How does a binder cover greasy side chains when acids and other polar groups lie among them? This site on TusB, a sulfur transfer complex subunit from Pasteurellaceae, poses that problem across helices, a strand and loops. The binder is a nanobody.

Target sequence: MLYTISRADYDSNQLQAIVSQFTENDAIVLWQDGVLQAVKNPQFFANCANVFVLETDLQARGLTTSLPVISFAALVEISEHFYPQIAL

Starting nanobody: QVQLVESGGGMVQPGGSLRLSCAASGFFFDAYWESWVRRAPGKGPEWVSTIRIDNGRTSYADSVKGRFTISRDNAKNTLYLQMNSLKPEDTALYYCATLAKEGSVYDIHWGQGTQVTVSS

Predicted structure:
């Protein structure tokens, strides 16, 4: 499945519990305000097999991350590999 | 500039086998994962298999699990797909795709594809 994280204001315990259950067949995309989770809680994603942060949304907010950063073209391709999409 | 060239496609009868290759050339890039994607006539792209470069972890679509094996030869910078027990449903144009960066951002790079045709 493809999980999208678009907000900065998730309950941290709830988000960590959800993310901890993801498998190698799942992917996570942090985009929009969700890129703030890569800065606030990078440890939540340390064991995720497929976690990605959208470049344009990261740069628009002046943020940096050690998580993998992707272009929009790569995001389109990732969304065709992982389905269905579920907004968190 | 990275170039990806697929080879090894062809015509084969049901139950047969083929081995696809994807050779990468040009300026080096840091690959995150390498994938096989196929496009059947009149259909959109279908993900087939992925290998994660840093740890060798592999994954497969349910439709090919147990029949296809992805592998990589790091010395030759070449990705492989061993396809066994082929079915007519496997008929498609097969592309390799690489999630890789040439700077600070990962982008997707595609080959031109190699045709696989499975018919009796």
């Amino acid at each position: 499945m493809l999980y999208t994280i678009s907000r900065a204001d998730y309950d941290s315990n709830q988000l960590q519990a959800i993310v901890s259950q993801f498998t190698e067949n799942d992917a996570i995309v942090l985009w929009q305000d969700g890129v703030l989770q890569a800065v606030k809680n990078p440890q939540f994603f340390a064991n995720c097999a497929n976690v990605f942060v959208l470049e344009t949304d990261l740069q628009a907010r002046g943020l940096t991350t050690s998580l993998p950063v992707i272009s929009f073209a790569a995001l389109v391709e990732i969304s065709e590999h992982f389905y269905p999409q579920i907004a968190l | 500039q990275v170039q990806l060239v697929e080879s090894g496609g062809g015509m084969v009868q049901p139950g047969g086998s083929l081995r696809l290759s994807c050779a990468a050339s040009g300026f080096f890039f840091d690959a995150y994962w390498e994938s096989w994607v196929r496009r059947a006539p009149g259909k959109g792209p279908e993900w087939v298999s992925t290998i994660r470069i840093d740890n060798g972890r592999t994954s497969y679509a349910d439709s090919v699990k147990g029949r296809f094996t992805i592998s990589r030869d790091n010395a030759k910078n070449t990705l492989y797909l061993q396809m066994n027990s082929l079915k007519p449903e496997d008929t498609a144009l097969y592309y390799c795709a690489t999630l890789a960066k040439e700077g600070s951002v990962y982008d997707i790079h595609w080959g031109q594809g190699t045709q696989v045709t499975v018919s009796s």

Every structure and outcome here is a computer prediction, and none is measured. Residues are numbered sequentially along each chain, without an antibody numbering scheme. All swaps are in the binder, and each candidate is compared with the parent, the best design so far.

## Candidate 1: V105->T/I108->F

Q: In CDR3, V105 rests against target E55, V69, I70 and S71, and I108 against target A74 and E77. True or false: V105->T/I108->F weakens predicted binding.

A: False; predicted binding is far tighter, and this becomes the parent. T105 hydrogen-bonds to target E55, while F108 extends its reach to target I78. A hydroxyl for the acid and a broader face against the helix may both help.

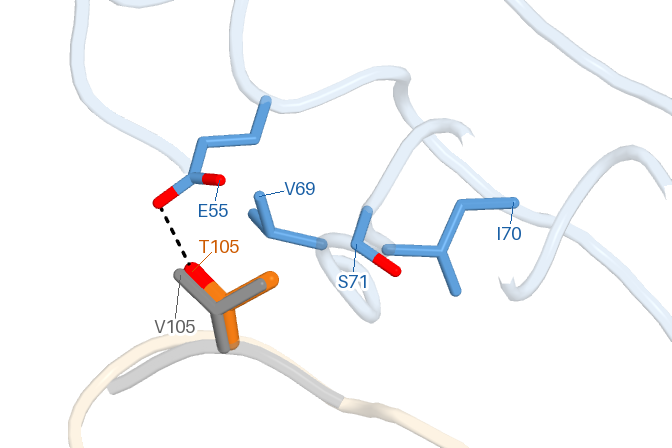
V105->T beside target E55, V69, I70 and S71, with the old side chain gray, the new one orange and target residues blue. In every panel, a dashed line is a polar contact in that particular model; the text counts only contacts that most of the models share.

## Candidate 2: D107->F/F108->W

Q: CDR3's D107 hydrogen-bonds to target S71, and F108 lies on target A74, E77 and I78. Briefly, what should D107->F/F108->W do?

A: It is expected to diminish binding greatly, so the parent stays. No reliable bound arrangement emerges. Phenylalanine cannot supply the hydrogen bond and tryptophan may be too large, but their effects are inseparable here.

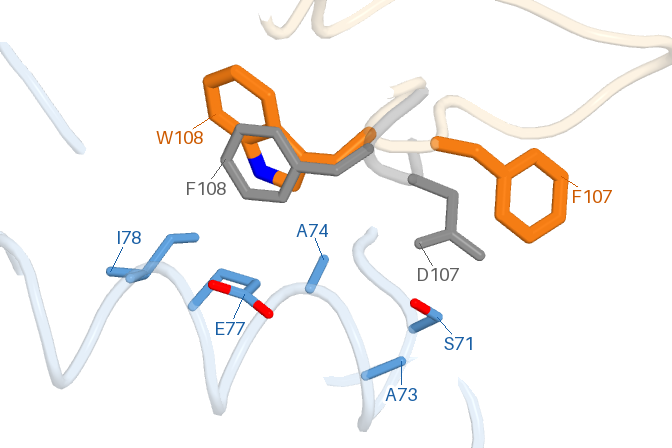
D107->F/F108->W laid onto the parent's pose, near target S71, A74, E77 and I78.

## Candidate 3: W33->M

Q: W33 in CDR1 touches target N50, F52, I78, H81 and F82. Is binding predicted to be better with W33->M?

A: Yes, the prediction improves, and the swap is kept. M33 only grazes target H81, but binder W47 now meets target E77 and binder T50 hydrogen-bonds to target H81. Removing the bulky indole may let these neighbors settle closer.

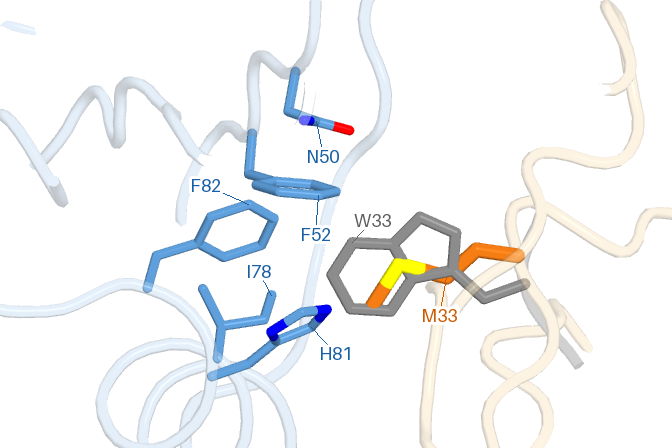
W33->M among target N50, F52, I78, H81 and F82.

## Candidate 4: S104->T

Q: S104 in CDR3 just brushes target E55 and V69. Does S104->T make a worse predicted binder?

A: No, modelled binding is about the same, and the parent stays. T104 skims target V69, so the added methyl probably has little to engage.

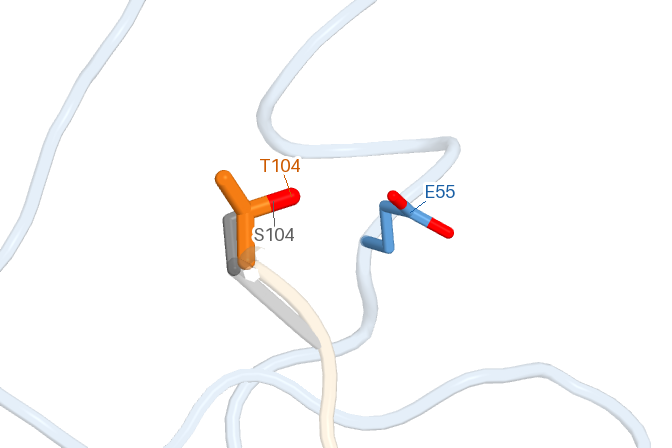
S104->T near target E55.

## Candidate 5: R57->G

Q: R57 in CDR2 leans on target E24 and forms a salt bridge with it. Is R57->G expected to increase affinity?

A: No; a large decrease is expected, and the swap is dropped. The binder's placement becomes uncertain. Glycine removes the charge and the long side chain facing the acid, and may also loosen the loop.

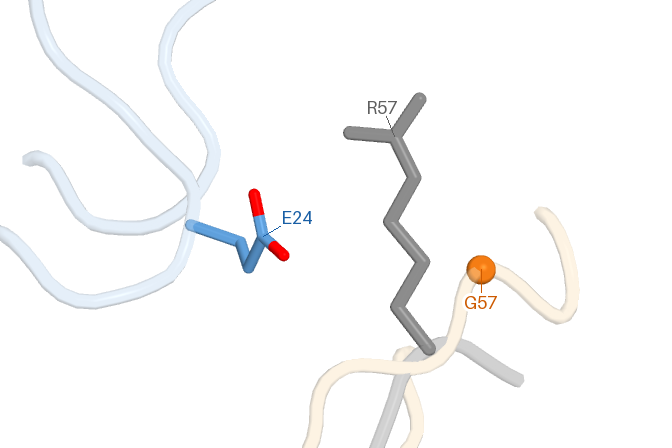
R57->G beside target E24.

## Candidate 6: F108->L

Q: Binder F108 covers A74, E77 and I78 on a target helix. Gain, loss or no change from F108->L?

A: A large predicted loss, with no dependable model of the complex, so F108 stays. Leucine is also hydrophobic, which suggests that the ring's shape and reach matter beyond greasiness.

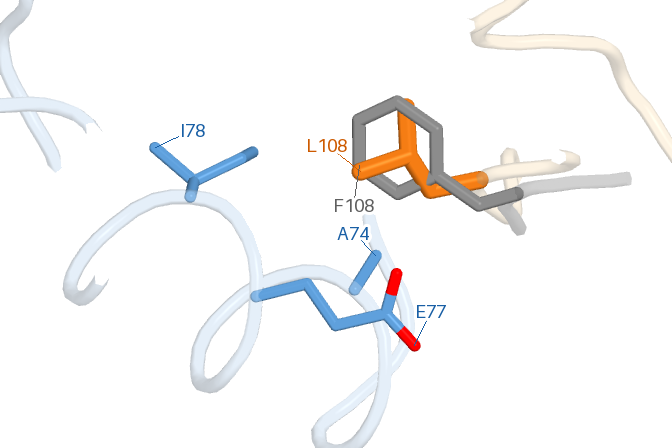
F108->L against target A74, E77 and I78.

## Candidate 7: M33->F/S104->T

Q: Binder M33 grazes target H81, and binder S104 grazes target E55 and V69. True or false: M33->F/S104->T is predicted to bind less tightly than the parent.

A: True, predicted binding is far weaker, and neither swap is kept. F33 meets target H81 and F82, while T104 remains peripheral. Binder Y32, R52 and T105 gain contacts with target N50, E24 and V69 respectively, and binder W47 loses target E77. These mostly added contacts do not explain the decline.

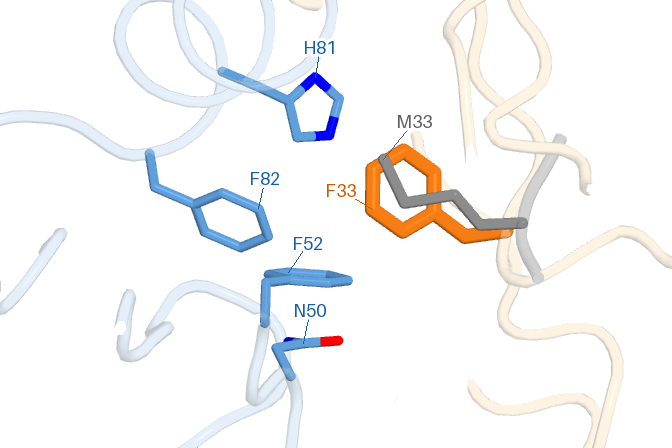
M33->F near target N50, F52, H81 and F82.

## Candidate 8: F29->D/M33->F

Q: In CDR1, F29 has no lasting target contact, and M33 only just reaches target H81. In short, what is the expected effect of F29->D/M33->F?

A: It is expected to enhance binding, and both swaps carry forward. F33 sits against target H81 and F82, binder R52 gains a salt bridge to target E24, and D29 makes no steady contact. Candidate 7 also has F33 and this bridge, so the accompanying swap seems to matter, for reasons the contacts leave unclear.

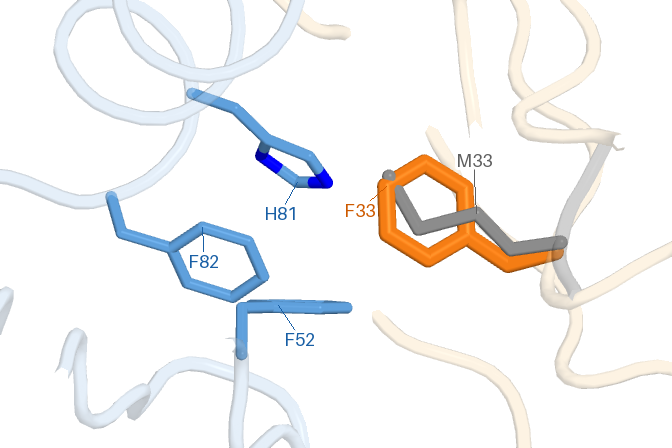
M33->F beside target F52, H81 and F82.

## Candidate 9: D107->T/F108->I

Q: Binder D107 hydrogen-bonds to target S71, while binder F108 covers target A74, E77 and I78. Does predicted binding improve with D107->T/F108->I?

A: No, it is predicted to be much worse, and the parent stands. No convincing complex forms in the model. Losing the carboxylate, the ring or both could be responsible.

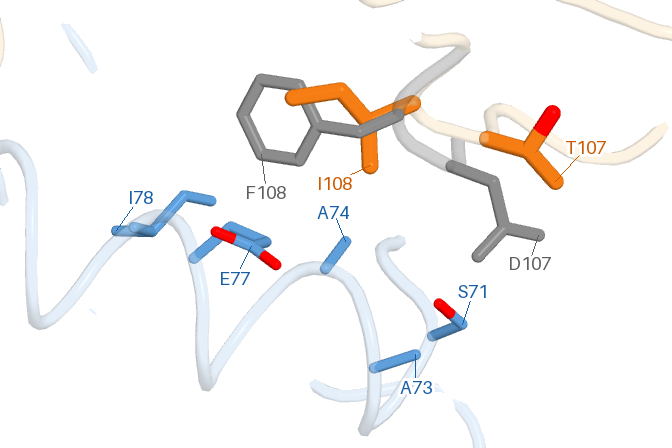
D107->T/F108->I laid onto the parent's pose, near target S71, A74, E77 and I78.

## Candidate 10: L99->V/T105->K

Q: In CDR3, L99 touches target F52, and T105 hydrogen-bonds to target E55 while resting on target I70 and S71. Is the nanobody a worse predicted binder after L99->V/T105->K?

A: Yes, computed binding is far worse, and both swaps are dropped. The new contacts cannot be assigned reliably. Valine may fall short of target F52, and lysine may be too long for its spot despite complementing the nearby acid.

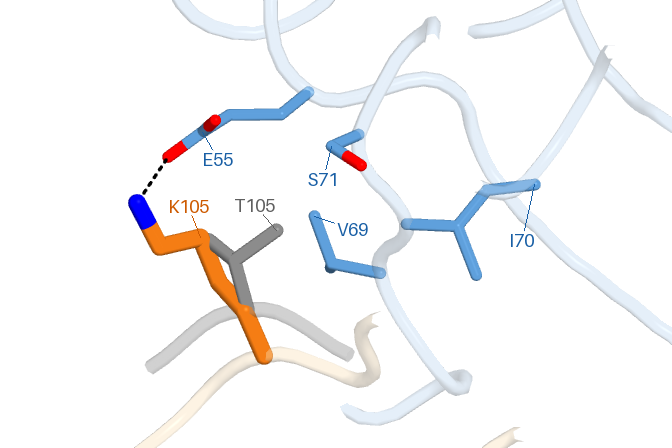
T105->K near target E55, V69, I70 and S71.

## Candidate 11: F33->V/T50->M

Q: Binder F33 touches target H81 and F82, and CDR2's T50 hydrogen-bonds to that histidine. Should F33->V/T50->M raise affinity?

A: No; a steep fall is expected, so the parent remains. V33 has no steady contact, M50 touches target F82 without the old hydrogen bond, and binder R52 and R57 lose their interactions with target E24. The new packing apparently cannot offset these losses.

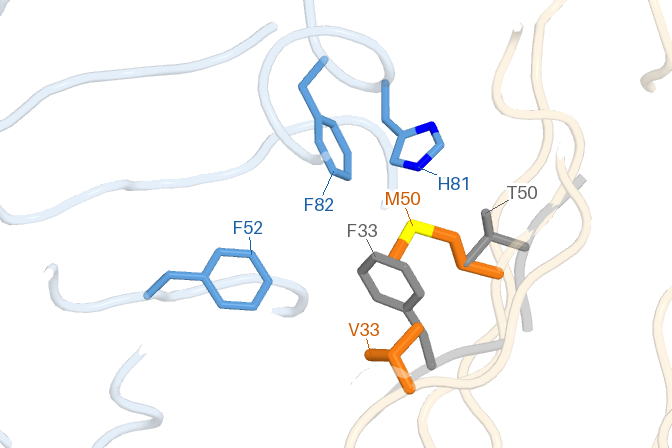
F33->V/T50->M near target F52, H81 and F82.

## Candidate 12: T50->I/S104->T

Q: Binder T50 hydrogen-bonds to target H81, while binder S104 skims target E55 and V69. Does T50->I/S104->T bring gain, loss or no change?

A: A predicted loss, and neither swap is kept. I50 touches target H81 but lacks a hydroxyl, and T104 stays marginal. Binder F33 loses target H81 and F82, although binder S59 gains a hydrogen bond to target N25. Disruption around the histidine is a plausible cause, but T50->I is not tested alone.

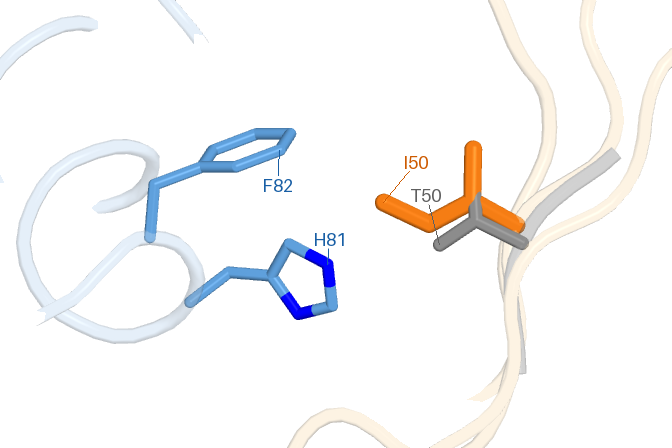
T50->I beside target H81 and F82.

## Candidate 13: F33->L/S59->Q

Q: Binder F33 lies on target H81 and F82, and CDR2's S59 brushes target E24 and N25. True or false: F33->L/S59->Q loosens predicted binding.

A: True, the predicted drop is large, and the parent stays. Q59 hydrogen-bonds to target N25, but L33 holds no steady contact. Binder W47 loses target E77, and binder R52 loses its bridge to target E24. Together these losses likely outweigh the new bond.

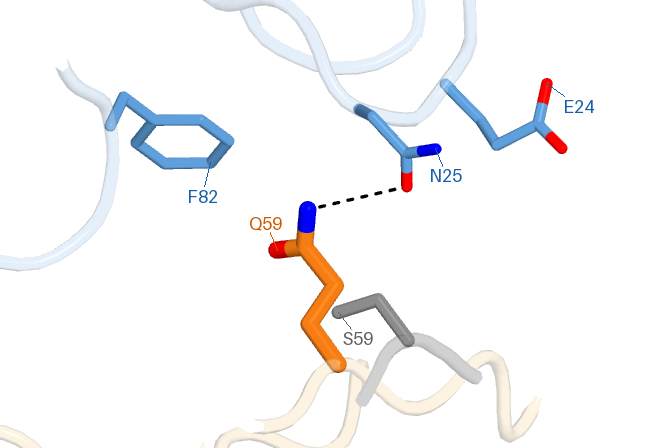
S59->Q near target E24, N25 and F82.

## Candidate 14: Y32->K

Q: Y32 in CDR1 hydrogen-bonds to the backbone of target N50 and nestles against target N50, F52 and P68. What is expected of Y32->K?

A: It is expected to diminish binding sharply, so Y32 stays. The model finds no trustworthy placement. Flexible, charged lysine probably cannot replace a ring that offers both flat packing and a well-positioned hydroxyl.

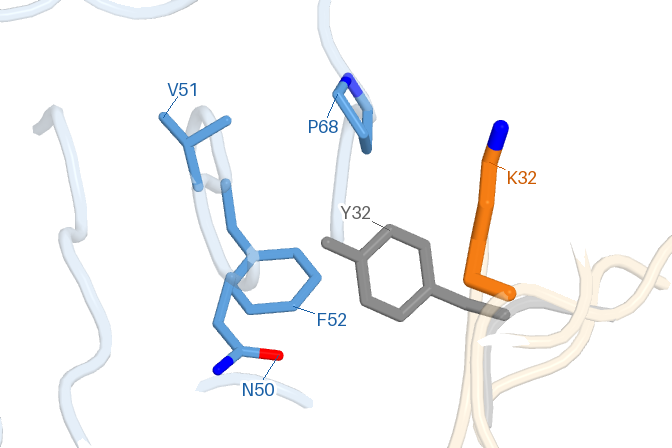
Y32->K among target N50, V51, F52 and P68.

## Candidate 15: D107->N

Q: Binder D107 hydrogen-bonds to target S71. Is the nanobody predicted to bind better with D107->N?

A: No, modelled binding is far worse, with no well-defined complex, and D107 stays. Asparagine is similar in size and can hydrogen-bond, so the carboxylate's charge or strength as an acceptor probably matters.

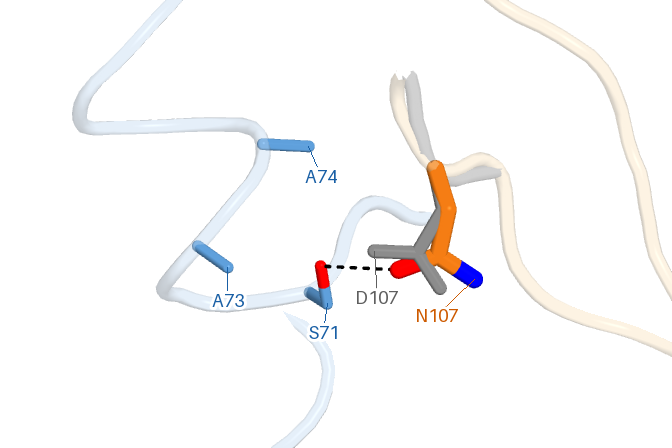
D107->N near target S71, A73 and A74.

## Candidate 16: F33->A

Q: Binder F33 rests on target H81 and F82. Does F33->A give a worse predicted binder than the parent?

A: Yes, predicted binding is much worse, and the swap is dropped. A33 has no steady contact, and the binder shifts. Binder V37 and W47 now touch target F82, and binder P45 meets target H81. W47 leaves target E77 and H81, and binder T50 loses its hydrogen bond. Alanine seems too short to hold this region in place.

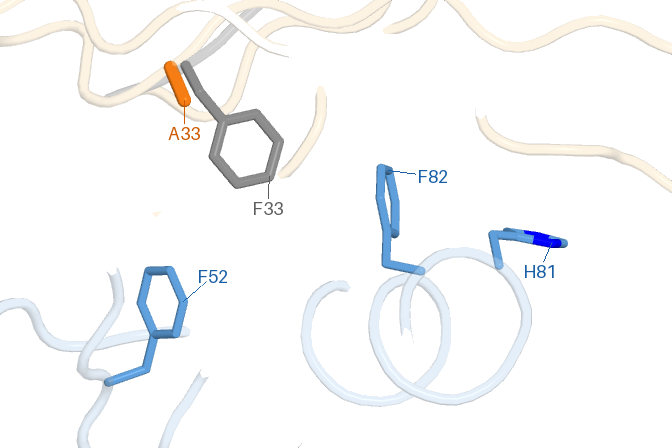
F33->A near target F52, H81 and F82.

## What this target wants

Candidate 8 is the best design overall, with far better predicted binding than the start and a confidently modelled interface. It carries F29->D/W33->F/V105->T/I108->F.

Final sequence: QVQLVESGGGMVQPGGSLRLSCAASGFFDDAYFESWVRRAPGKGPEWVSTIRIDNGRTSYADSVKGRFTISRDNAKNTLYLQMNSLKPEDTALYYCATLAKEGSTYDFHWGQGTQVTVSS

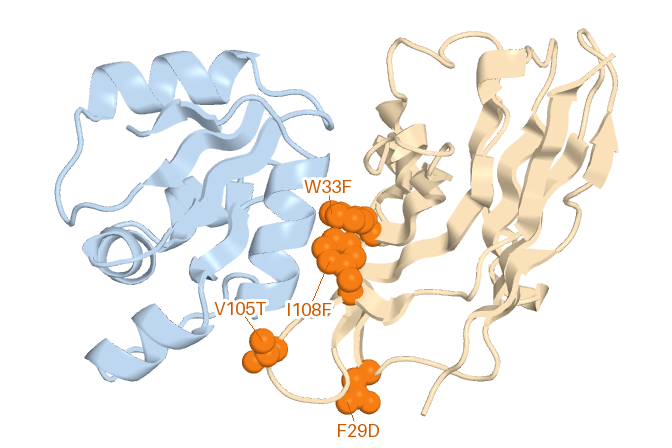
The whole final complex, with the target pale blue, the binder pale orange and side chains that differ from the start as orange spheres.

In CDR3, the predictions favor phenylalanine at 108 against the target helix and aspartate at 107 facing target S71. Threonine at 105 appears to suit target E55, though it is never tested alone. Binder Y106 pairs its backbone with target V69 and S71, L99 touches target F52, and framework W47 and W110 meet the helix, but no swap isolates their contributions.

In CDR1 and CDR2, the predictions favor tyrosine at 32 against target N50, F52 and P68, and arginine at 57 beside target E24, which binder R52 also engages. A small hydroxyl side chain at 50 seems to suit target H81. Binder position 33 appears to need enough reach for that histidine without tryptophan's bulk, with phenylalanine's value depending on the accompanying swaps.

The predictions disfavor trading the binder's rings at 32 or 108 for lysine or leucine respectively, removing the charged side chains at 57 or 107, and shrinking 33 to alanine. Even a conservative swap can be costly here, and added contacts do not guarantee better predicted binding.